Shaping a minibinder against a peptidylprolyl isomerase

The surface this binder covers on its target, a peptidylprolyl isomerase, is a pocket lined with aromatic side chains and bordered by loops. The 75-residue binder lays a loop of its own in the pocket and rests its strands against the rim. All structures and binding outcomes here come from computational prediction, not measurement.

Target sequence: MSEVIEGNVKIDRLSPGDGANFPKVGDLVTIHYTGTLENGQKFDSSLDRGSPFQCTIGVGHVIKGWDAAIPKLSVGEKARITIPGAYAYGERGFPGLIPPMATLIFDVELLKIN

Starting binder: MKKRYYVDFDGDRLLIIDEETEEEVISFLIDDIEEAEYEDGYLKYYLKSDGKIIKLKMEAAVYKRPRVESVEVIQ

The predicted pose of the binder on its target:
């Protein structure tokens, strides 16, 4: 199933979560993810590091597309999040890793909240 | 002590900033990058002005300001 939210961020839900526990602004989320460019090239993965990623969601610490999409997932959910460049690294990108205006694709699993 | 850095920008300059002290450790012009390579979590910038290689061990690139675990300058 495909859902388009703020900023033309797209959520394709791959495996349901508990349908009850959703992150709120300021929550600490624990997430496994793999990020790829549209051509399939991997640029980041918590799985490669062998530990889940944690961040405070909804407060501008991560790219805009994460702040928009992660609160829409419930605990245990796996999703593919497609983030247009305006909600990722924008016109500058990240030299050598993320091209200007690149769309980023994240396969994520929301492991826990707080 | 585990050092951590983040990447920021000032106009056309790329900055590597010490997360704890908030001091710039290294900076260089984006236009000075002749070549960039990314492999096994390491991002290397080959600088054309002085031939230096700036080697970054990337930690997490999902942050607005990407995190870097270590920075090495290779002459």
């Amino acid at each position: 199933m495909s859902e388009v939210i703020e900023g033309n961020v797209k959520i394709d839900r791959l495996s349901p979560g508990d349908g009850a526990n959703f992150p709120k602004v300021g929550d600490l989320v624990t997430i496994h993810y793999t990020g790829t460019l549209e051509n399939g090239q991997k640029f980041d993965s918590s799985l490669d590091r062998g530990s889940p990623f944690q961040c405070t969601i909804g407060v501008g610490h991560v790219i805009k597309g994460w702040d928009a999409a992660i609160p829409k997932l419930s605990v245990g959910e796996k999703a593919r999040i497609t983030i247009p460049g305006a909600y990722a690294y924008g016109e500058r990108g990240f030299p050598g890793l993320i091209p200007p205006m690149a769309t980023l694709i994240f396969d994520v699993e929301l492991l826990k909240i707080n | 002590m585990k050092k951590r850095y983040y990447v920021d920008f000032d106009g056309d300059r790329l900055l590597i900033i010490d997360e704890e002290t908030e001091e710039e450790v290294i900076s260089f012009l984006i236009d000075d990058i002749e070549e960039a390579e990314y492999e096994d979590g390491y991002l290397k910038y080959y600088l054309k002005s002085d031939g230096k290689i700036i080697k970054l061990k990337m930690e997490a690139a999902v942050y607005k300001r990407p995190r870097v675990e270590s920075v090495e300058v290779i002459q």

Each variant is built on the parent, the best design so far, and its changes are dropped unless it becomes the new parent. Residues belong to the binder unless marked as the target's.

With M58L+Y63S installed, the design is predicted to be an inferior binder. M58 lay against target F94, which leucine only grazes. Serine gives up the tyrosine's contact with target F53 and its backbone hydrogen bond to target Y89. Both changes thin the interface, so either could be responsible.

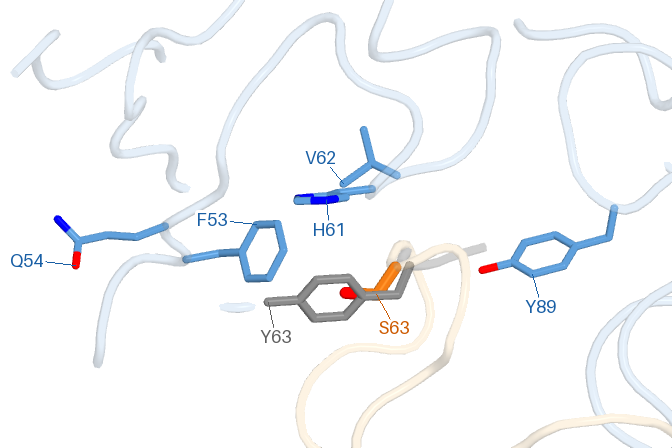
Y63S near target F53, H61 and Y89, with the old side chain gray, the new one orange and target residues blue. Throughout, dashed lines are the polar contacts of just the one model drawn; the text follows the consensus of the predictions, so the two can differ.

In the L43I+A61M+V62A variant, predicted recognition of the target is poorer than in the parent. M61 reaches target F43 and F94, but A62 is too short to touch target Y33 and F106 in the pocket, and I43 leaves target F94 for L97. The losses may outweigh the gain.

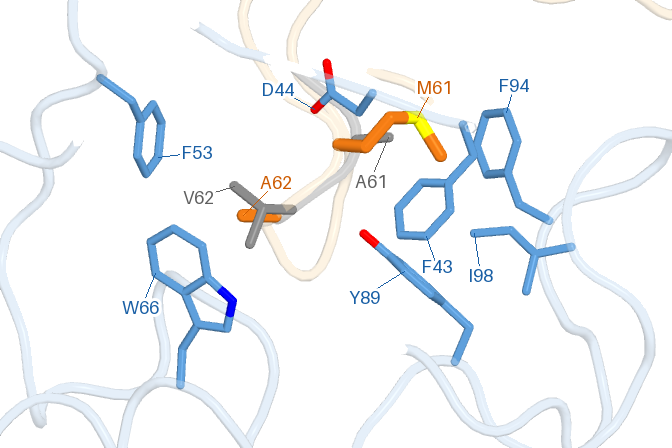
V62A and A61M among target F43, F53, W66 and F94.

The modelled affinity of I30W+L43W+M58F sinks far below the parent's. All three rings find contacts, and W43 hydrogen-bonds to the backbone of target F43. However, Y38 loses its bond to that residue, F9 leaves target F94 and G11 releases target R92, suggesting that the bulk displaces neighbors.

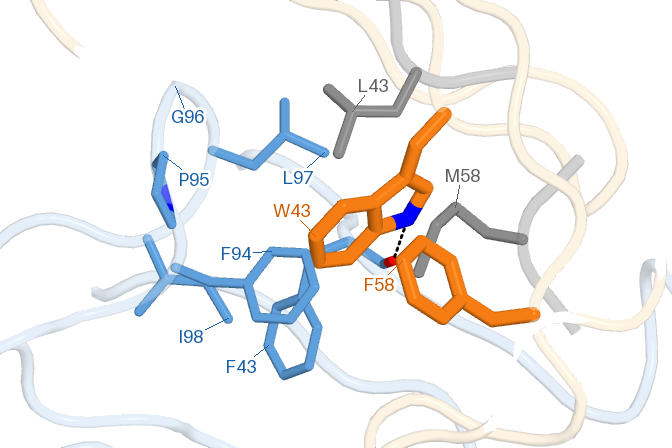
L43W and M58F beside target F43, F94 and L97.

With V7P+E59M+Y63K in place, the design is expected to bind much worse. P7 and K63 retain their predecessors' contacts, but position 59 loses its backbone bond to target R49. Proline lacks the amide hydrogen used in strand pairing, which might explain why nearby F9 and G11 lose contact with target F94 and R92, respectively.

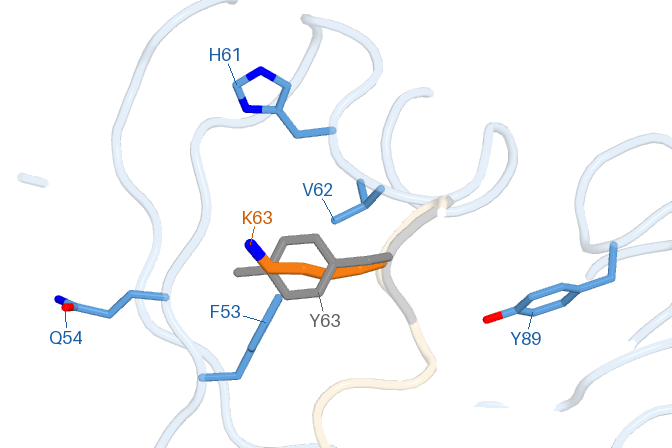
Y63K beside target F53, H61 and Y89.

Relative to the parent, V7S+Y63K+P66W seems in the model to strongly disfavor complex formation. W66 adds a hydrogen bond to target Y89 and reaches target L97 and I98, while Y38 loses its bond to target F43 and K64 slips off target G60. These contacts do not readily explain so large a decline.

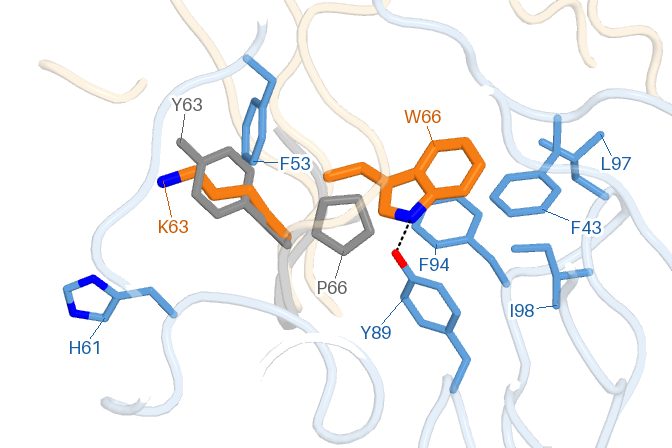
Y63K and P66W with target F53, Y89, F94 and I98.

Carrying E59Q+K64H+P66H, the design is predicted to be a far inferior binder. The histidines keep the same target partners, but Q59 disengages from target R49, F9 from target F94, and the Y63 backbone from target Y89. The losses are scattered and single out no change.

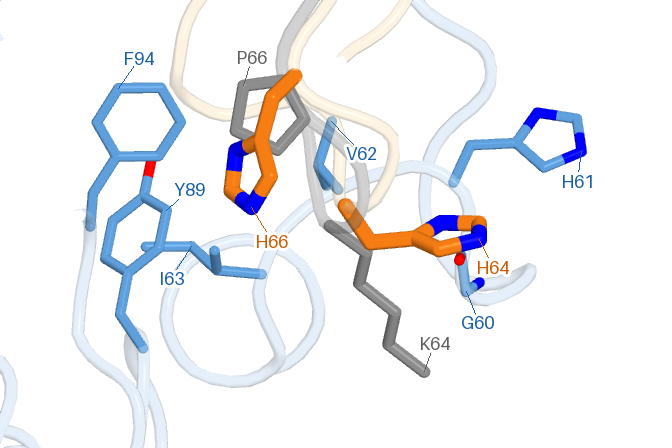
K64H and P66H near target G60, H61, Y89 and F94.

For A61V+P66K, computed recognition is poorer than the parent's. V61 gains side-chain contact with target Y89 and L97, and K66 keeps the proline's partners. The cost may lie elsewhere: hydrogen bonds to target F43 and R49 disappear, and D40 approaches target D48, another negative charge.

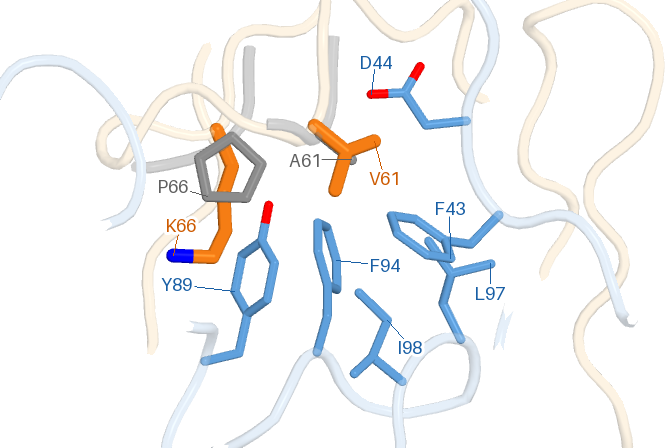
A61V and P66K near target D44, Y89, F94 and L97.

The predicted affinity of Y38F+A61M rises above the parent's. F38 lacks the hydroxyl that bonded to the backbone of target F43 but stays against target F43 and L97. Where the alanine side chain met only target D44, methionine also spreads across target F43, Y89, F94, L97 and I98. Filling this hydrophobic recess with a flexible chain plausibly helps, although neither change is tested alone and A61M did not rescue its earlier combination. This variant becomes the parent.

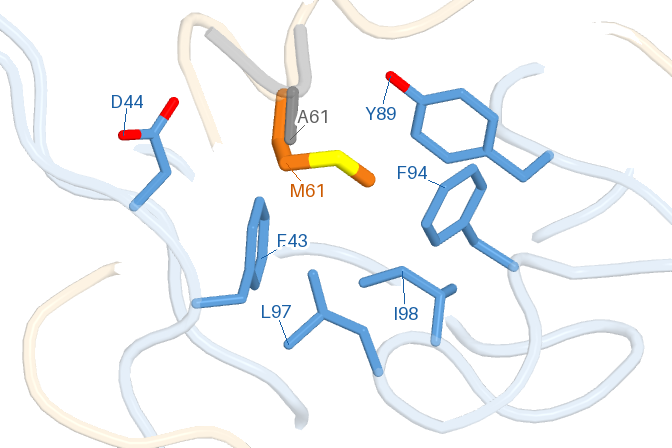
A61M among target F43, D44, Y89, F94, L97 and I98.

Against this new parent, V7L+F38Y+V62I is computed to strongly disfavor complex formation. L7 still meets target F94, while the restored tyrosine leaves target L97 and bonds to target S45 and D48. I62 gains target F106 but loses target Y33 and the backbone bond to target Y89. The binder appears to sit differently.

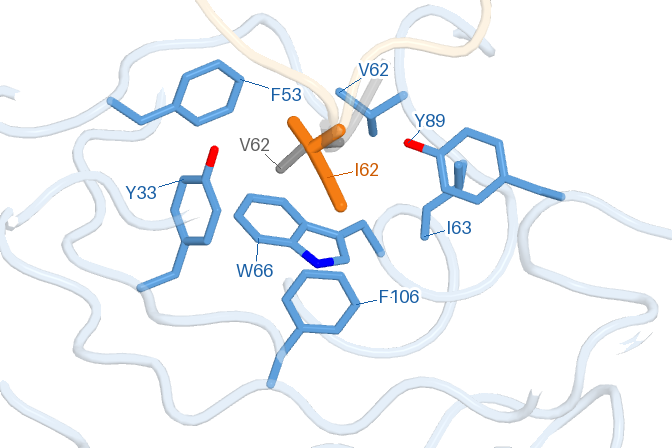
V62I among target Y33, F53, W66 and F106.

With F9D+F38V+V62I installed, the design is expected to prove far inferior. D9 forms a salt bridge with target R92 but abandons target F94 and P95. V38 keeps its partners, and I62 again misses target Y33. The added charge pairing apparently cannot repay the lost hydrophobic contact.

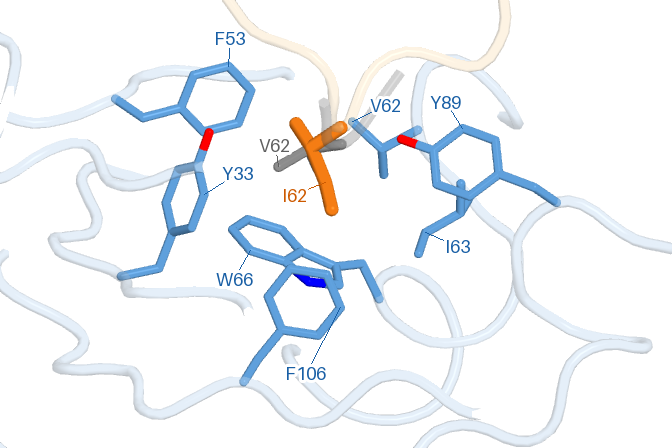
V62I with target Y33, W66, Y89 and F106.

In the Y45E+P66M variant, modelled recognition is much poorer. Y45 both covered target P95 and donated a hydrogen bond to its backbone; glutamate does neither, and its charge probably suits this nonpolar loop badly. M66 preserves the proline's contacts, but M61 withdraws from target Y89 and F94.

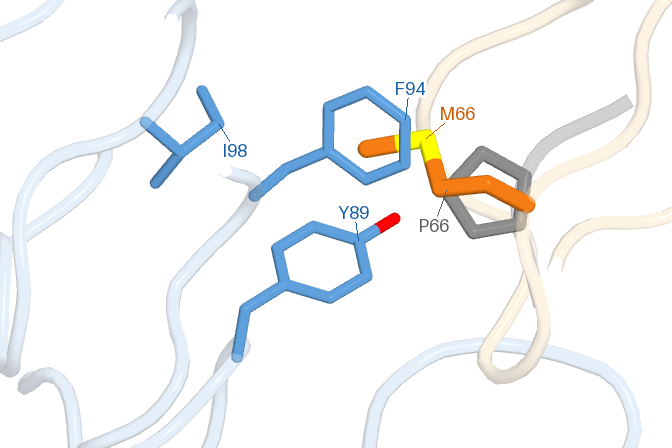
P66M beside target Y89, F94 and I98.

The computed affinity of A36S+E59A+Q75N climbs above the parent's. E59 had no stable partner in the parent, whereas alanine nestles against target R49. Position 36 still only brushes target G96, and position 75 makes no lasting contact. The new contact is a possible explanation, but the changes cannot be separated. All three pass into the new parent.

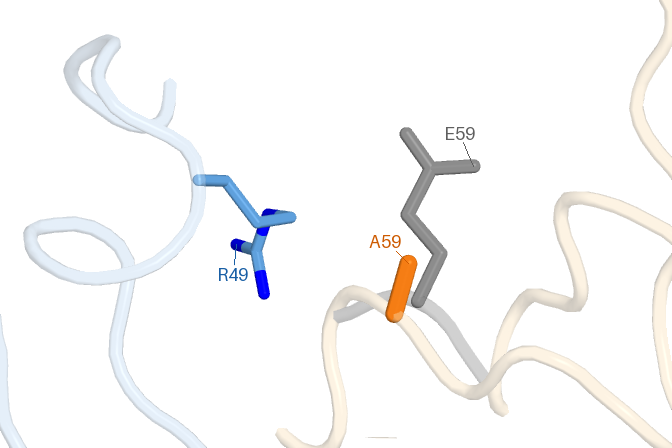
E59A beside target R49.

With I30V+F38W in place, the design is predicted to bind about the same. V30 still touches target P95. W38 keeps target F43 and L97 and adds a hydrogen bond to the backbone of target K42, so this edge seems to accept a larger ring.

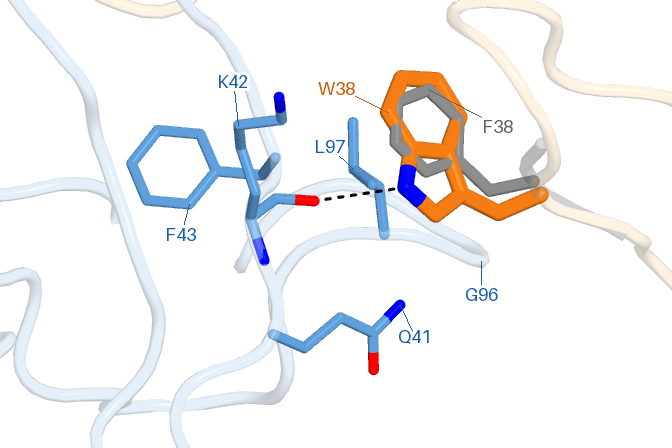
F38W near target K42, F43 and L97.

Relative to the parent, L43R+Y63W+E69N is predicted to strongly disfavor the complex. R43 bonds to the backbone of target G96 but leaves target F94, and F38 loses target F43 and L97. W63 adds target C55, while N69 makes no lasting contact. A charge amid the hydrophobic rim contacts is a likely problem.

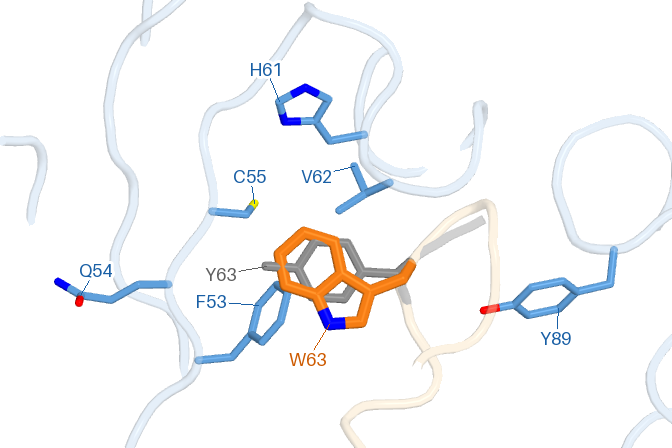
Y63W beside target F53, C55, H61 and V62.

With Y45W+K64R installed, the design is expected to be an equivalent binder. W45 preserves the bond to the backbone of target P95 and reaches target F94, and R64 forms a salt bridge with target D67. These gains may be offset as A60 loses its bond to target D44 and V62 leaves target F106.

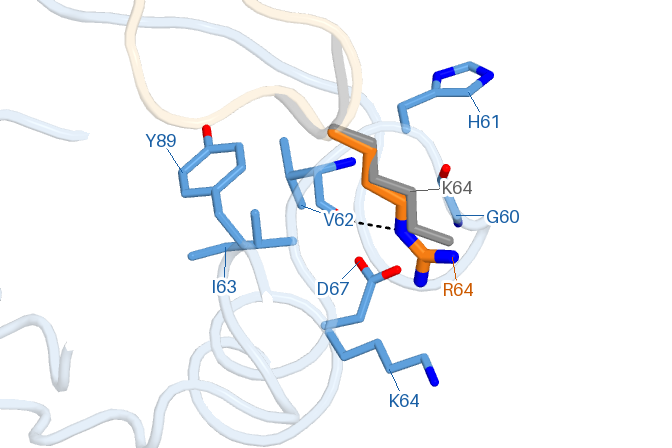
K64R near target G60, H61, V62 and D67.

In the F9W+L43V+E69R variant, predicted recognition is poorer than in the parent. Neither W9 nor the shorter V43 maintains contact with target F94, and R69 brings a positive charge close to target R49. Lost packing and repulsion could both contribute.

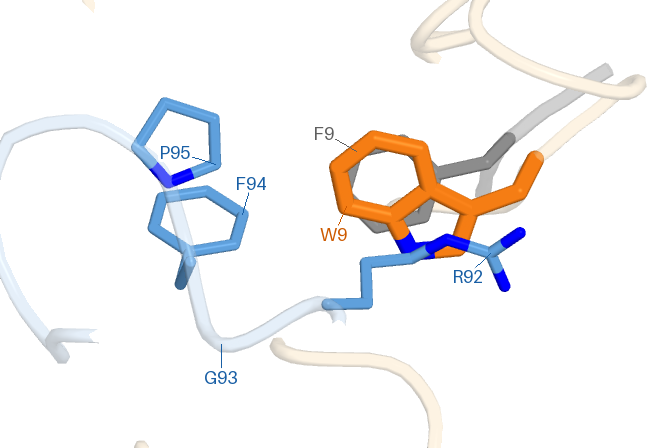
F9W beside target R92, F94 and P95.

The modelled affinity of M61P+V62I falls far below the parent's. Proline gives up the methionine's contacts with target F43, F94 and I98, along with its backbone bond to target D44. I62 touches target I63 but once more misses target Y33. Both the recess and the pocket appear less well fitted.

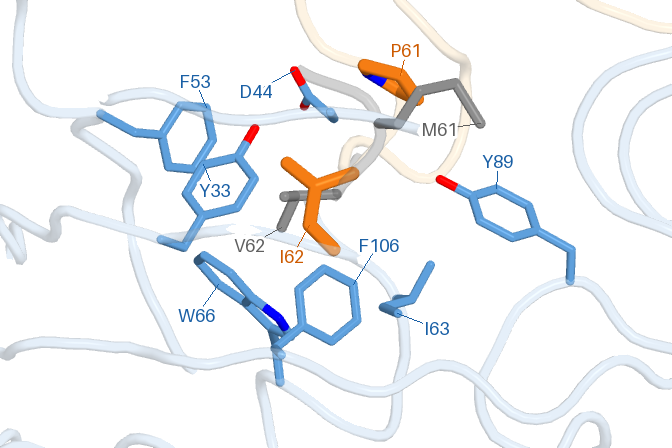
V62I and M61P among target Y33, D44, W66 and Y89.

With V62L+Y63W in place, the design is expected to bind worse. L62 keeps the pocket's aromatic contacts and W63 adds target C55, yet both lose their backbone bonds to target Y89, which bonds to M61 instead. The larger side chains may shift the loop's backbone.

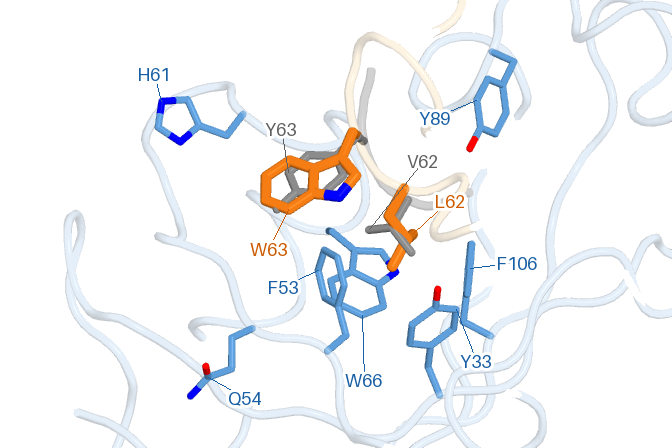
V62L and Y63W among target Y33, F53, W66 and Y89.

The best design overall carries A36S+Y38F+E59A+A61M+Q75N. It is predicted to bind far better than the start, and its interface is modelled with confidence.

Final binder: MKKRYYVDFDGDRLLIIDEETEEEVISFLIDDIEESEFEDGYLKYYLKSDGKIIKLKMAAMVYKRPRVESVEVIN

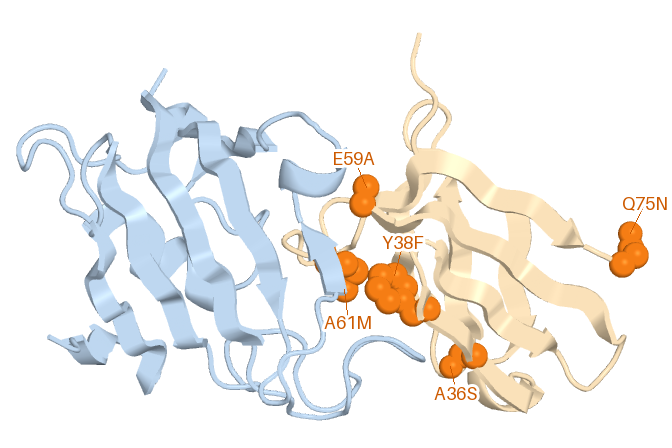
The final complex, with the target pale blue, the binder pale orange and side chains that differ from the start as orange spheres.

The predictions favor a binder whose loop, from positions 60 to 64, hydrogen-bonds through its backbone to target D44, H61, I63 and Y89. They favor a long, flexible, nonpolar methionine at 61 and a compact valine at 62 in the aromatic pocket, with tyrosine at 63 and proline at 66. Every variant replacing one of those last three fares worse, though always alongside other changes. Alanine suits 59, and lysine or arginine serves at 64.

At the rim, the predictions favor hydrophobic cover for target F94 and P95 from V7, F9, L43 and M58, an aromatic hydrogen-bond donor at 45, and phenylalanine or tryptophan at 38 against target F43 and L97. They argue against charges at 9, 43 or 45, like charges facing each other, proline in the first strand, and several bulky rings added together. New contacts seem to offer little when they cost the existing fit.